Researcher: How does a binder grip a patch where negatively charged side chains lie among exposed aromatic and aliphatic ones? That is the problem posed by this site on a bacterial DUF4240 domain-containing protein.

The target sequence is: MTEQQFWEMLEQLDWTHEGDDGRVVQPVVQTLARLPDEEIFEFDNILARKLHELDSRELVQKHYEKREKFSEDRFLYNRCVAVVNGREYYEAILARREKLDPDLGFEAILYVAEDAWDQKHPDKAGEYPHVPEPDYESGSNTALRESVKQNSTVPSLTVFLRRLFRRGDNKRKK

The starting nanobody, numbered sequentially rather than by an antibody scheme, is: QVQLQESGGGLVQPGGSLRLSCAASGTDIKYHLLGWYRQAPGKERELVASITASGKTQYAESVEGRFTISRDNVKNTLYLQMNSLKPEDTAMYYCRDLPRGSWGQGTQVTVSS

This is the structural model for those sequences.
């Protein structure tokens, strides 16, 4: 899967169901589930790369300056909005021509590749074999965070735990 | 920071047409996924149309073929052309950044004989 194909895939998001994130992402889940496993994994990697590139100190500062309740997870979900809005908006955020909205989130995009894989392999549901690269958790991009915080020693583990705890949520996993 | 202002609503007879406008400031709409929503009395808000930065459109089933979403990137304005209007289209109409942008005051559309 190329980056061009990734962005074309995101144009399949069904915003007529806005407010129900599961329905919004469903056309992308269905399309990915018809592709080879390697394409599903590469979608997951491209998403991770796009989120990783937004993990910058500048964007965090803009959130933190105006917020009483900053959280790294909320920042991840804010970055997800930049991706689901499409390529033009994403690139405008990177170029500082547009601002990331600190009040908006779209967590559901993080799980689309795993959901597609589970749909394709129902006998192995919950055993998604891929960890996306690079790490997309907030604080994992040490270069763009200008980070002295080497305390985040297991960013890949944090992604794994996030997906594991999601699997334990009967509302999401069924 | 982003401000969207709806206009162009009014009273129209069934079968008539209206064009709604959404003037944007504080942002360049050419980069945005944008939508028109409506809320009829006693009902939840629903998306009626969306447009991506690349120009891909989506429509609610109830308005497909009758409504057209468009934008003018030079005027920084989003439009909703509404044709073949029905009494069921009576609602407050809002433009909005997707997903989950802030709500404005809206513009009233009333379809009545």
């Amino acid at each position: 899967m190329t980056e061009q194909q990734f962005w074309e895939m995101l144009e399949q998001l069904d915003w007529t169901h806005e407010g129900d994130d599961g329905r919004v992402v469903q056309p992308v889940v269905q399309t990915l589930a018809r592709l080879p496993d390697e394409e599903i994994f590469e979608f997951d990697n491209i998403l991770a790369r796009k989120l990783h590139e937004l993990d910058s100190r500048e964007l965090v500062q803009k959130h933190y300056e105006k917020r009483e309740k900053f959280s790294e997870d909320r920042f991840l979900y804010n970055r997800c909005v930049a991706v689901v809005n499409g390529r033009e908006y994403y690139e405008a955020i990177l170029a500082r021509r547009e601002k990331l909205d600190p009040d908006l989130g779209f967590e559901a995009i993080l799980y689309v590749a795993e959901d597609a894989w589970d749909q394709k392999h129902p006998d192995k549901a919950g055993e998604y074999p891929h960890v996306p690269e690079p790490d997309y958790e907030s604080g994992s991009n040490t270069a763009l965070r200008e980070s002295v915080k080497q305390n985040s020693t297991v960013p890949s583990l944090t992604v794994f735990l996030r997906r594991l705890f999601r699997r334990g949520d009967n509302k999401r996993k069924k | 920071q982003v401000q969207l202002q709806e206009s162009g609503g009014g009273l129209v007879q069934p079968g008539g047409s209206l064009r709604l406008s959404c003037a944007a400031s504080g942002t360049d709409i050419k980069y945005h996924l944008l939508g028109w929503y409506r809320q009829a009395p006693g009902k939840e808000r629903e998306l009626v149309a969306s447009i991506t930065a690349s120009g891909k459109t989506q429509y609610a089933e109830s308005v497909e073929g009758r409504f057209t979403i468009s934008r003018d990137n030079v005027k920084n304005t989003l439009y909703l052309q509404m044709n073949s209007l029905k009494p069921e289209d009576t609602a407050m109409y809002y433009c909005r950044d997707l997903p989950r942008g802030s709500w404005g005051q809206g513009t009233q559309v009333t379809v009545s004989s």

Modeller: Every structure and binding effect here is computed, not measured. The site includes the target's Glu11, Asn85, Glu88 and Tyr89 in helices, and its Trp15, Glu18, Glu98, Asp101 and Leu104 in loops. The nanobody meets it with its CDR loops and part of its framework.

Researcher: What do Leu98Phe and Arg100Tyr, both in CDR3, do to the starting design?

Modeller: They are predicted to strengthen binding greatly, and this candidate becomes the best design so far. Phe98 keeps leucine's contact with target Trp15 but loses its backbone hydrogen bond to Asn85. Arg100 had a salt bridge to target Asp21 and hydrogen bonds to Glu18 and Gly105. Tyr100 instead rests against target Asp101 and hydrogen-bonds to Glu98 and the Lys99 backbone. Some CDR1 contacts are lost too. Aromatic rings may fit these loops better, but neither change can be credited alone.

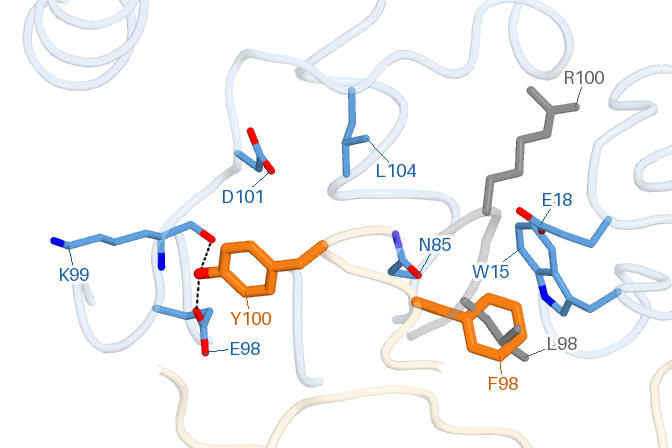
Leu98Phe and Arg100Tyr near target Trp15, Glu98, Lys99 and Asp101, with the old binder laid onto the new pose, old side chains gray, new ones orange and target residues blue. Here and below, any dashes link polar atoms that lie close in one sampled model; the text counts only contacts that most of the models share.

Researcher: What if the hydroxyl moves between those rings, with Phe98Tyr and Tyr100Phe?

Modeller: That is predicted to weaken binding. Tyr98 still lies against target Trp15, and Phe100 against Asp101, but the hydrogen bonds to target Glu98 and Lys99 disappear. The missing hydroxyl is a plausible cause, though the added one could also cost something.

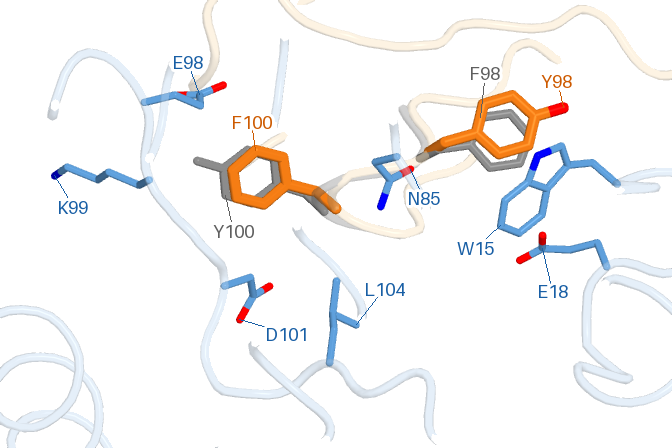
Phe98Tyr and Tyr100Phe near target Trp15, Glu98, Lys99 and Asp101.

Researcher: How about Tyr31Trp in CDR1 with Lys56Pro in CDR2?

Modeller: Predicted binding is much weaker. Trp31 keeps tyrosine's contacts with target Ala92 and Arg97, adding Glu88, Glu98 and a backbone hydrogen bond with Tyr89. But Pro56 only grazes target Glu11, where lysine made a salt bridge. Losing that charge pair, or constraining the backbone with proline, may outweigh anything the larger ring offers.

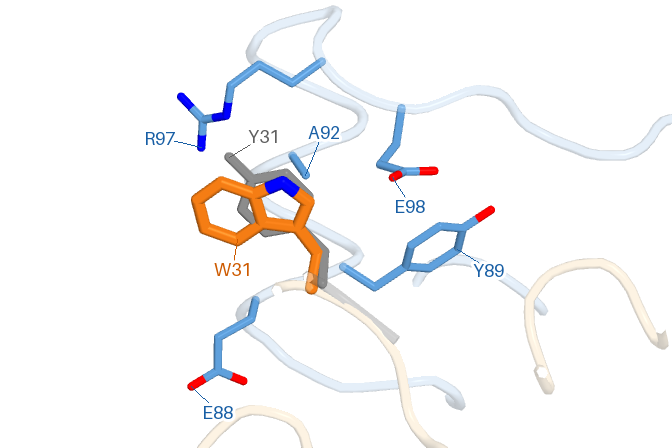
Tyr31Trp among target Glu88, Tyr89, Ala92, Arg97 and Glu98.

Researcher: And Ala53Lys with Lys56His, both in CDR2?

Modeller: The pair is predicted to weaken binding sharply. No reliable pose emerges, so the new contacts are unknown. In the best design so far, Ala53 sits against target Glu88 and Lys56 pairs with Glu11. Lysine may be too long for alanine's place despite the nearby acid, and histidine is shorter than lysine and mostly neutral.

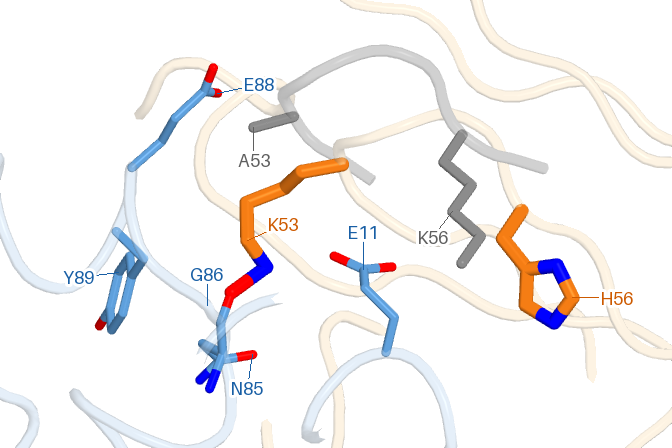
Ala53Lys and Lys56His near target Glu11 and Glu88.

Researcher: What comes of Leu33Ile in CDR1 and Pro99Asn in CDR3?

Modeller: A large loss of binding is predicted. Ile33 keeps leucine's contact with target Trp15 and adds Asn85, while Asn99 touches target Asn85 and Tyr89 just as proline did. The contacts don't explain the loss; altered branching or a looser CDR3 might contribute.

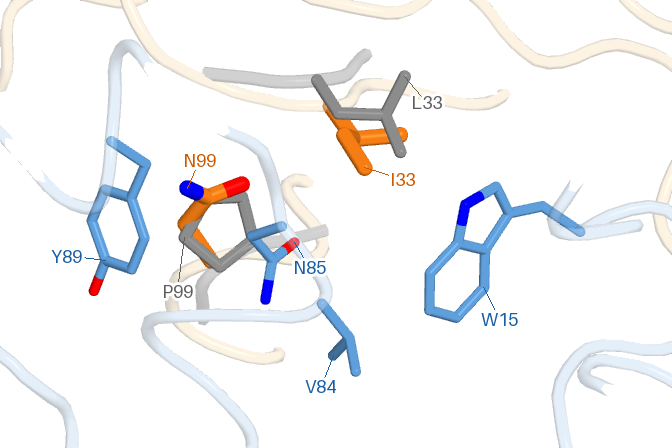
Leu33Ile and Pro99Asn near target Trp15, Asn85 and Tyr89.

Researcher: Suppose CDR3 takes Pro99Gln and Gly101Trp?

Modeller: This candidate is predicted to bind far more weakly, and its placement is uncertain. Pro99 lay against target Asn85 and Tyr89, and Gly101 brushed Leu104. Removing proline's constraint while putting a bulky ring in glycine's place could disrupt the loop's shape.

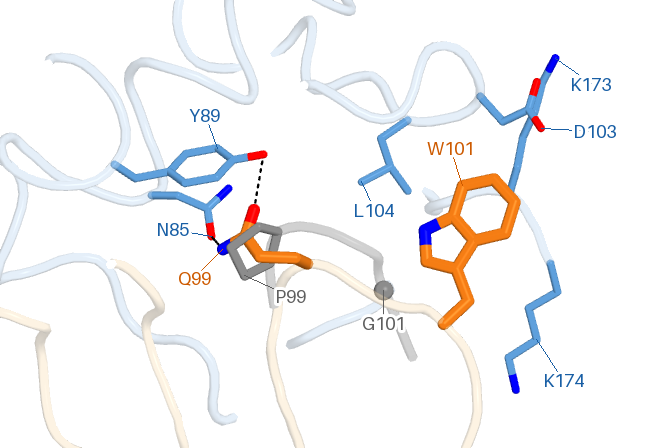
Pro99Gln and Gly101Trp near target Asn85, Tyr89 and Leu104.

Researcher: What about charges in CDR3, with Phe98Arg and Tyr100Glu?

Modeller: They are predicted to weaken binding substantially. Arg98 leaves target Trp15 for a hydrogen bond to Tyr89 and a salt bridge to Asp101. Glu100 abandons tyrosine's partners, touches target Leu104 and makes a backbone hydrogen bond to Glu18, but its charge comes close to Asp21. Binder Pro99 moves from target Tyr89 to Trp15, and CDR1 regains hydrogen bonds. The new contacts apparently cannot offset the lost rings and likely repulsion.

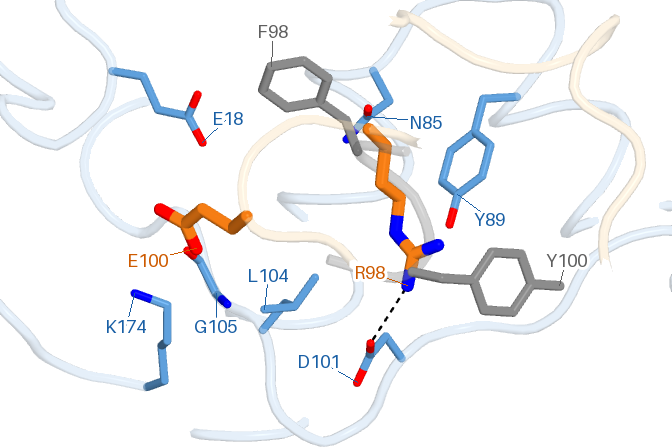
Phe98Arg and Tyr100Glu near target Glu18, Tyr89, Asp101 and Leu104, with the old binder laid onto the new pose.

Researcher: How do Phe98Leu and Pro99Asn fare in that loop?

Modeller: The prediction is weaker binding. Leu98 only skims target Trp15 and nearby residues, where phenylalanine made firm contact. Asn99 keeps proline's partners and adds a hydrogen bond to target Asn85, and binder Lys56 gains one to the Glu11 backbone. Those gains may not repay looser packing at Trp15 or the loss of proline's rigidity.

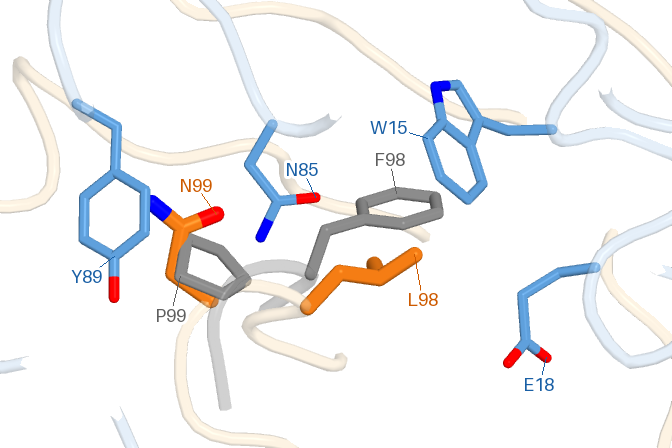
Phe98Leu and Pro99Asn near target Trp15, Asn85 and Tyr89.

Researcher: What happens with Arg96Lys and Gly101Ser, also in CDR3?

Modeller: Binding is predicted to strengthen markedly, so both changes join the best design so far. Lys96 preserves arginine's packing and salt bridge with target Glu18. Ser101 settles against target Leu104, which glycine hardly reached. Serine may fill a small gap and steady the loop, and lysine's compact charged tip may fit better, but their contributions can't be separated.

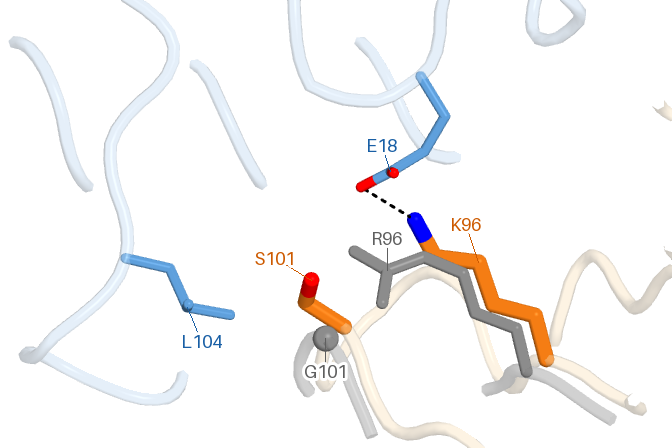
Arg96Lys and Gly101Ser near target Glu18 and Leu104.

Researcher: From that design, what do Ser54Asp in CDR2 and Phe98Leu in CDR3 give?

Modeller: They give much weaker predicted binding. Ser54 lightly touched target Glu88, whereas Asp54 puts a negative charge near both Glu11 and Glu88. Leu98 contacts target Glu18 instead of Trp15. Binder Lys96 also loses its salt bridge, Gln58 its hydrogen bond to the target's Glu11 backbone, and Tyr100 its contact with target Asp101. Repulsion and poorer packing could both be responsible.

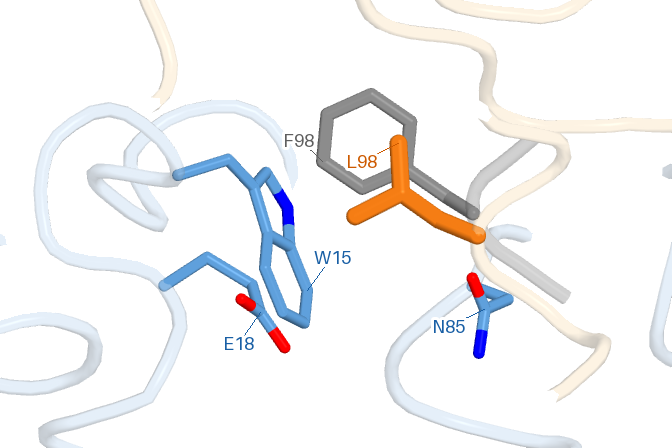
Phe98Leu near target Trp15, Glu18 and Asn85.

Researcher: And Ala53Leu in CDR2 together with Lys96Gly in CDR3?

Modeller: These are predicted to weaken binding severely, with no dependable pose to inspect. Glycine cannot make lysine's salt bridge to target Glu18, and leucine may crowd target Glu88 where alanine fitted.

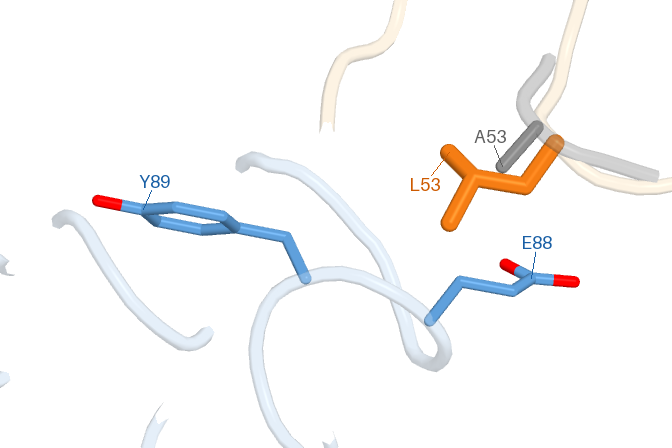
Ala53Leu near target Glu88 and Tyr89, with the variant laid onto the earlier design's pose.

Researcher: What is the effect of Lys56His in CDR2 with Tyr100Asp in CDR3?

Modeller: Predicted binding drops steeply. His56 still touches target Glu11, but without the salt bridge. Asp100 loses tyrosine's hydrogen bonds and scarcely reaches target Asp101 and Leu104. The pose shifts, and binder Tyr37 and Gln58 lose their hydrogen bonds to the target backbone. Removing a positive charge and adding a negative one probably suits this acidic surface poorly.

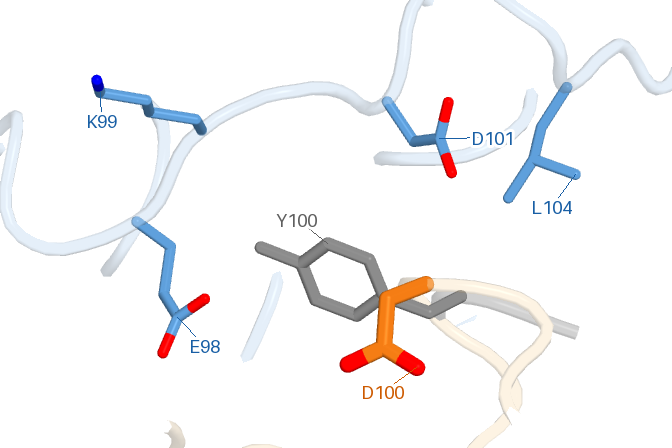
Tyr100Asp near target Glu98, Lys99, Asp101 and Leu104.

Researcher: What about arginines in CDR1 and CDR3, with Leu33Arg and Lys96Arg?

Modeller: A large weakening of binding is predicted. Arg33 contacts target Trp15, as leucine did, but finds no salt bridge, so its charge may be costly there. Arg96 keeps the salt bridge to target Glu18 without lysine's packing. In the binder framework, Tyr37 switches its hydrogen bond from the target's Trp15 backbone to Glu18. Extra positive charge does not seem sufficient, even on an acidic site.

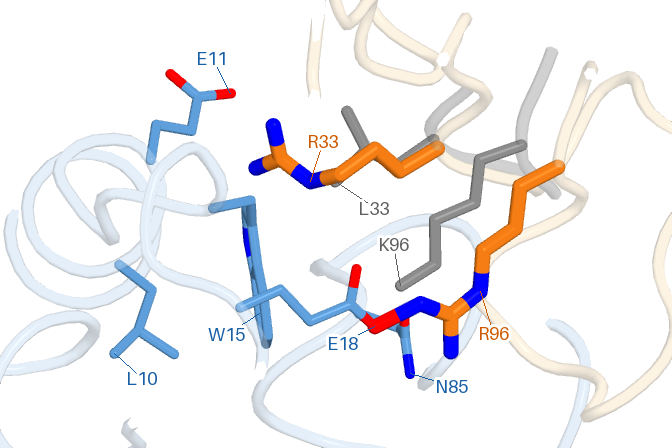
Leu33Arg and Lys96Arg near target Glu11, Trp15 and Glu18.

Researcher: How does CDR1 take Tyr31Met and His32Lys?

Modeller: The changes are predicted to weaken binding considerably, and the pose is too uncertain to read. Tyr31 lay against target Glu88, Ala92 and Arg97, with a backbone hydrogen bond to Tyr89, while His32 hydrogen-bonded to Glu98. Flexible chains may be poor substitutes for those flat rings.

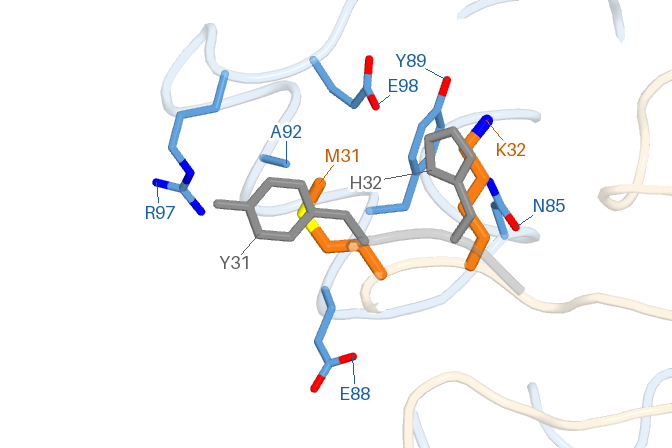
Tyr31Met and His32Lys near target Glu88, Tyr89, Ala92, Arg97 and Glu98.

Researcher: What follows from Phe98Tyr with Tyr100Ala in CDR3?

Modeller: This candidate is predicted to bind more weakly. Tyr98 maintains the contact with target Trp15, but Ala100 merely brushes Leu104, giving up target Glu98, Lys99 and Asp101. That echoes the hydrogen bonds lost with Tyr100Phe, although both candidates carry Phe98Tyr, which could share the blame.

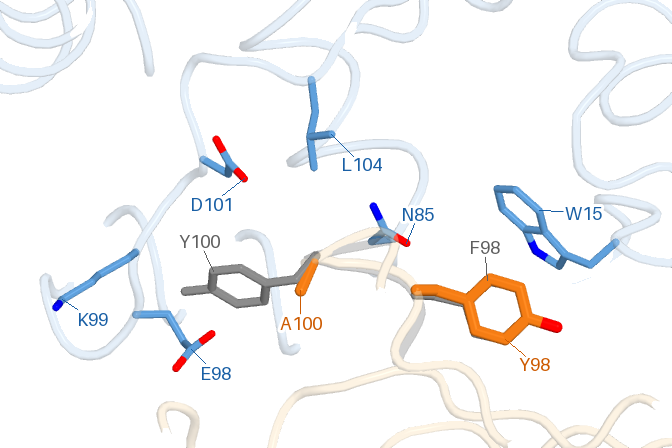
Phe98Tyr and Tyr100Ala near target Trp15, Glu98, Lys99, Asp101 and Leu104.

Researcher: And Ser54Leu in CDR2 with Lys96Trp in CDR3?

Modeller: Binding is predicted to be far weaker, and no trustworthy arrangement emerges. Tryptophan removes the charge that paired with target Glu18 and adds bulk. Leucine puts a nonpolar group where serine sat near target Glu88. Either could be disruptive.

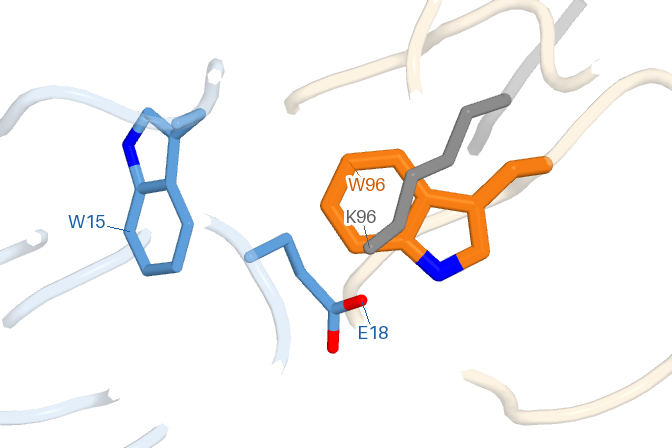
Lys96Trp near target Trp15 and Glu18.

Researcher: What do Lys96Arg and Tyr100Asn do in CDR3?

Modeller: They are predicted to weaken binding greatly. Asn100 makes only glancing contact with target Asp101 and Leu104, and seems too short for tyrosine's hydrogen bonds. Arg96 again holds the salt bridge to target Glu18 without the packing, and binder Tyr37 again loses the target's Trp15 backbone. The repeat hints that lysine fits better, though neither candidate isolates it.

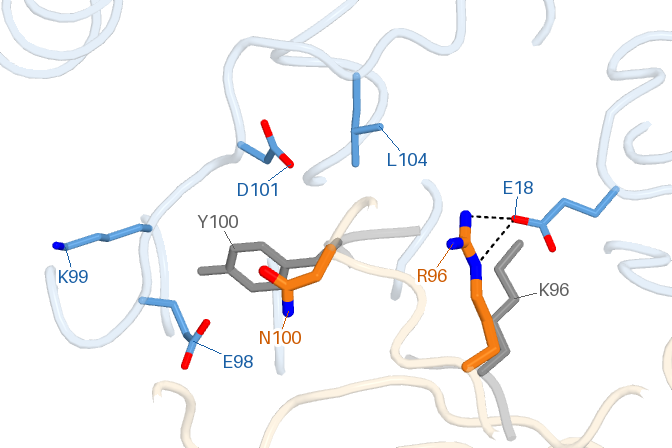
Lys96Arg and Tyr100Asn near target Glu18, Glu98, Lys99, Asp101 and Leu104.

Researcher: How about Leu33Gly in CDR1 with Pro99Asn in CDR3?

Modeller: Predicted binding falls sharply, and the complex has no well-defined pose. Glycine removes the side chain that touched target Trp15, and asparagine replaces the rigid ring against target Asn85 and Tyr89. Both loops may become too flexible.

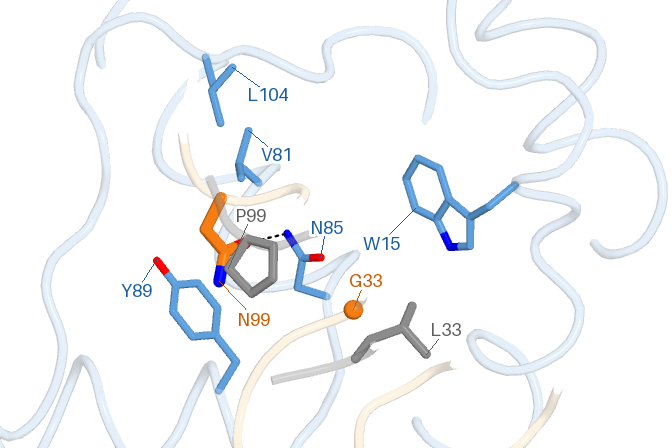
Leu33Gly and Pro99Asn near target Trp15, Asn85 and Tyr89.

Researcher: Which design is best overall?

Modeller: The one carrying Arg96Lys, Leu98Phe, Arg100Tyr and Gly101Ser. It is predicted to bind much more strongly than the start, with a confidently modelled interface.

Its sequence is: QVQLQESGGGLVQPGGSLRLSCAASGTDIKYHLLGWYRQAPGKERELVASITASGKTQYAESVEGRFTISRDNVKNTLYLQMNSLKPEDTAMYYCKDFPYSSWGQGTQVTVSS

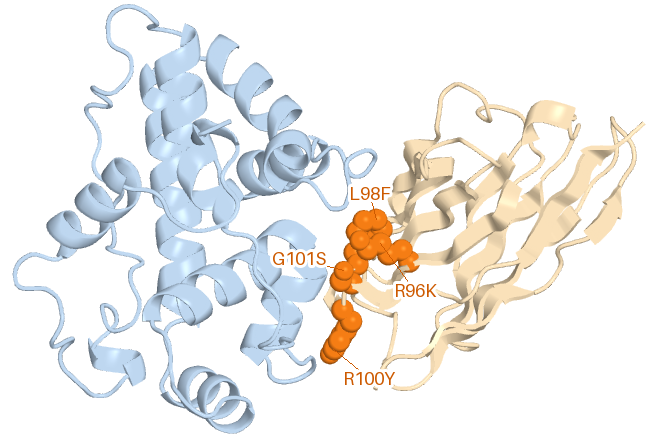
The whole final complex, with the target pale blue, the binder pale orange and side chains that differ from the start as orange spheres.

Researcher: So what does this target want from a binder?

Modeller: The predictions favor nonpolar side chains against target Trp15, supplied by binder Leu33 and Phe98, and well-placed positive charges, with binder Lys56 at target Glu11 and Lys96 at Glu18. They favor binder Tyr100, whose ring and hydroxyl span the target loop from Glu98 to Asp101, and rigid Pro99 against target Asn85 and Tyr89. In CDR1, Tyr31 lies against target Glu88, Ala92 and Arg97, and His32 hydrogen-bonds to Glu98, while binder Tyr37 and Gln58 hold the target backbone. Small side chains are favored at binder positions 53, 54 and 101.

Since every change came in a pair, these preferences are inferences. The predictions argue against acids at binder positions 54 and 100, bulk at the small positions, replacing Pro99 or either lysine, and trading the packing against target Trp15 for extra charge.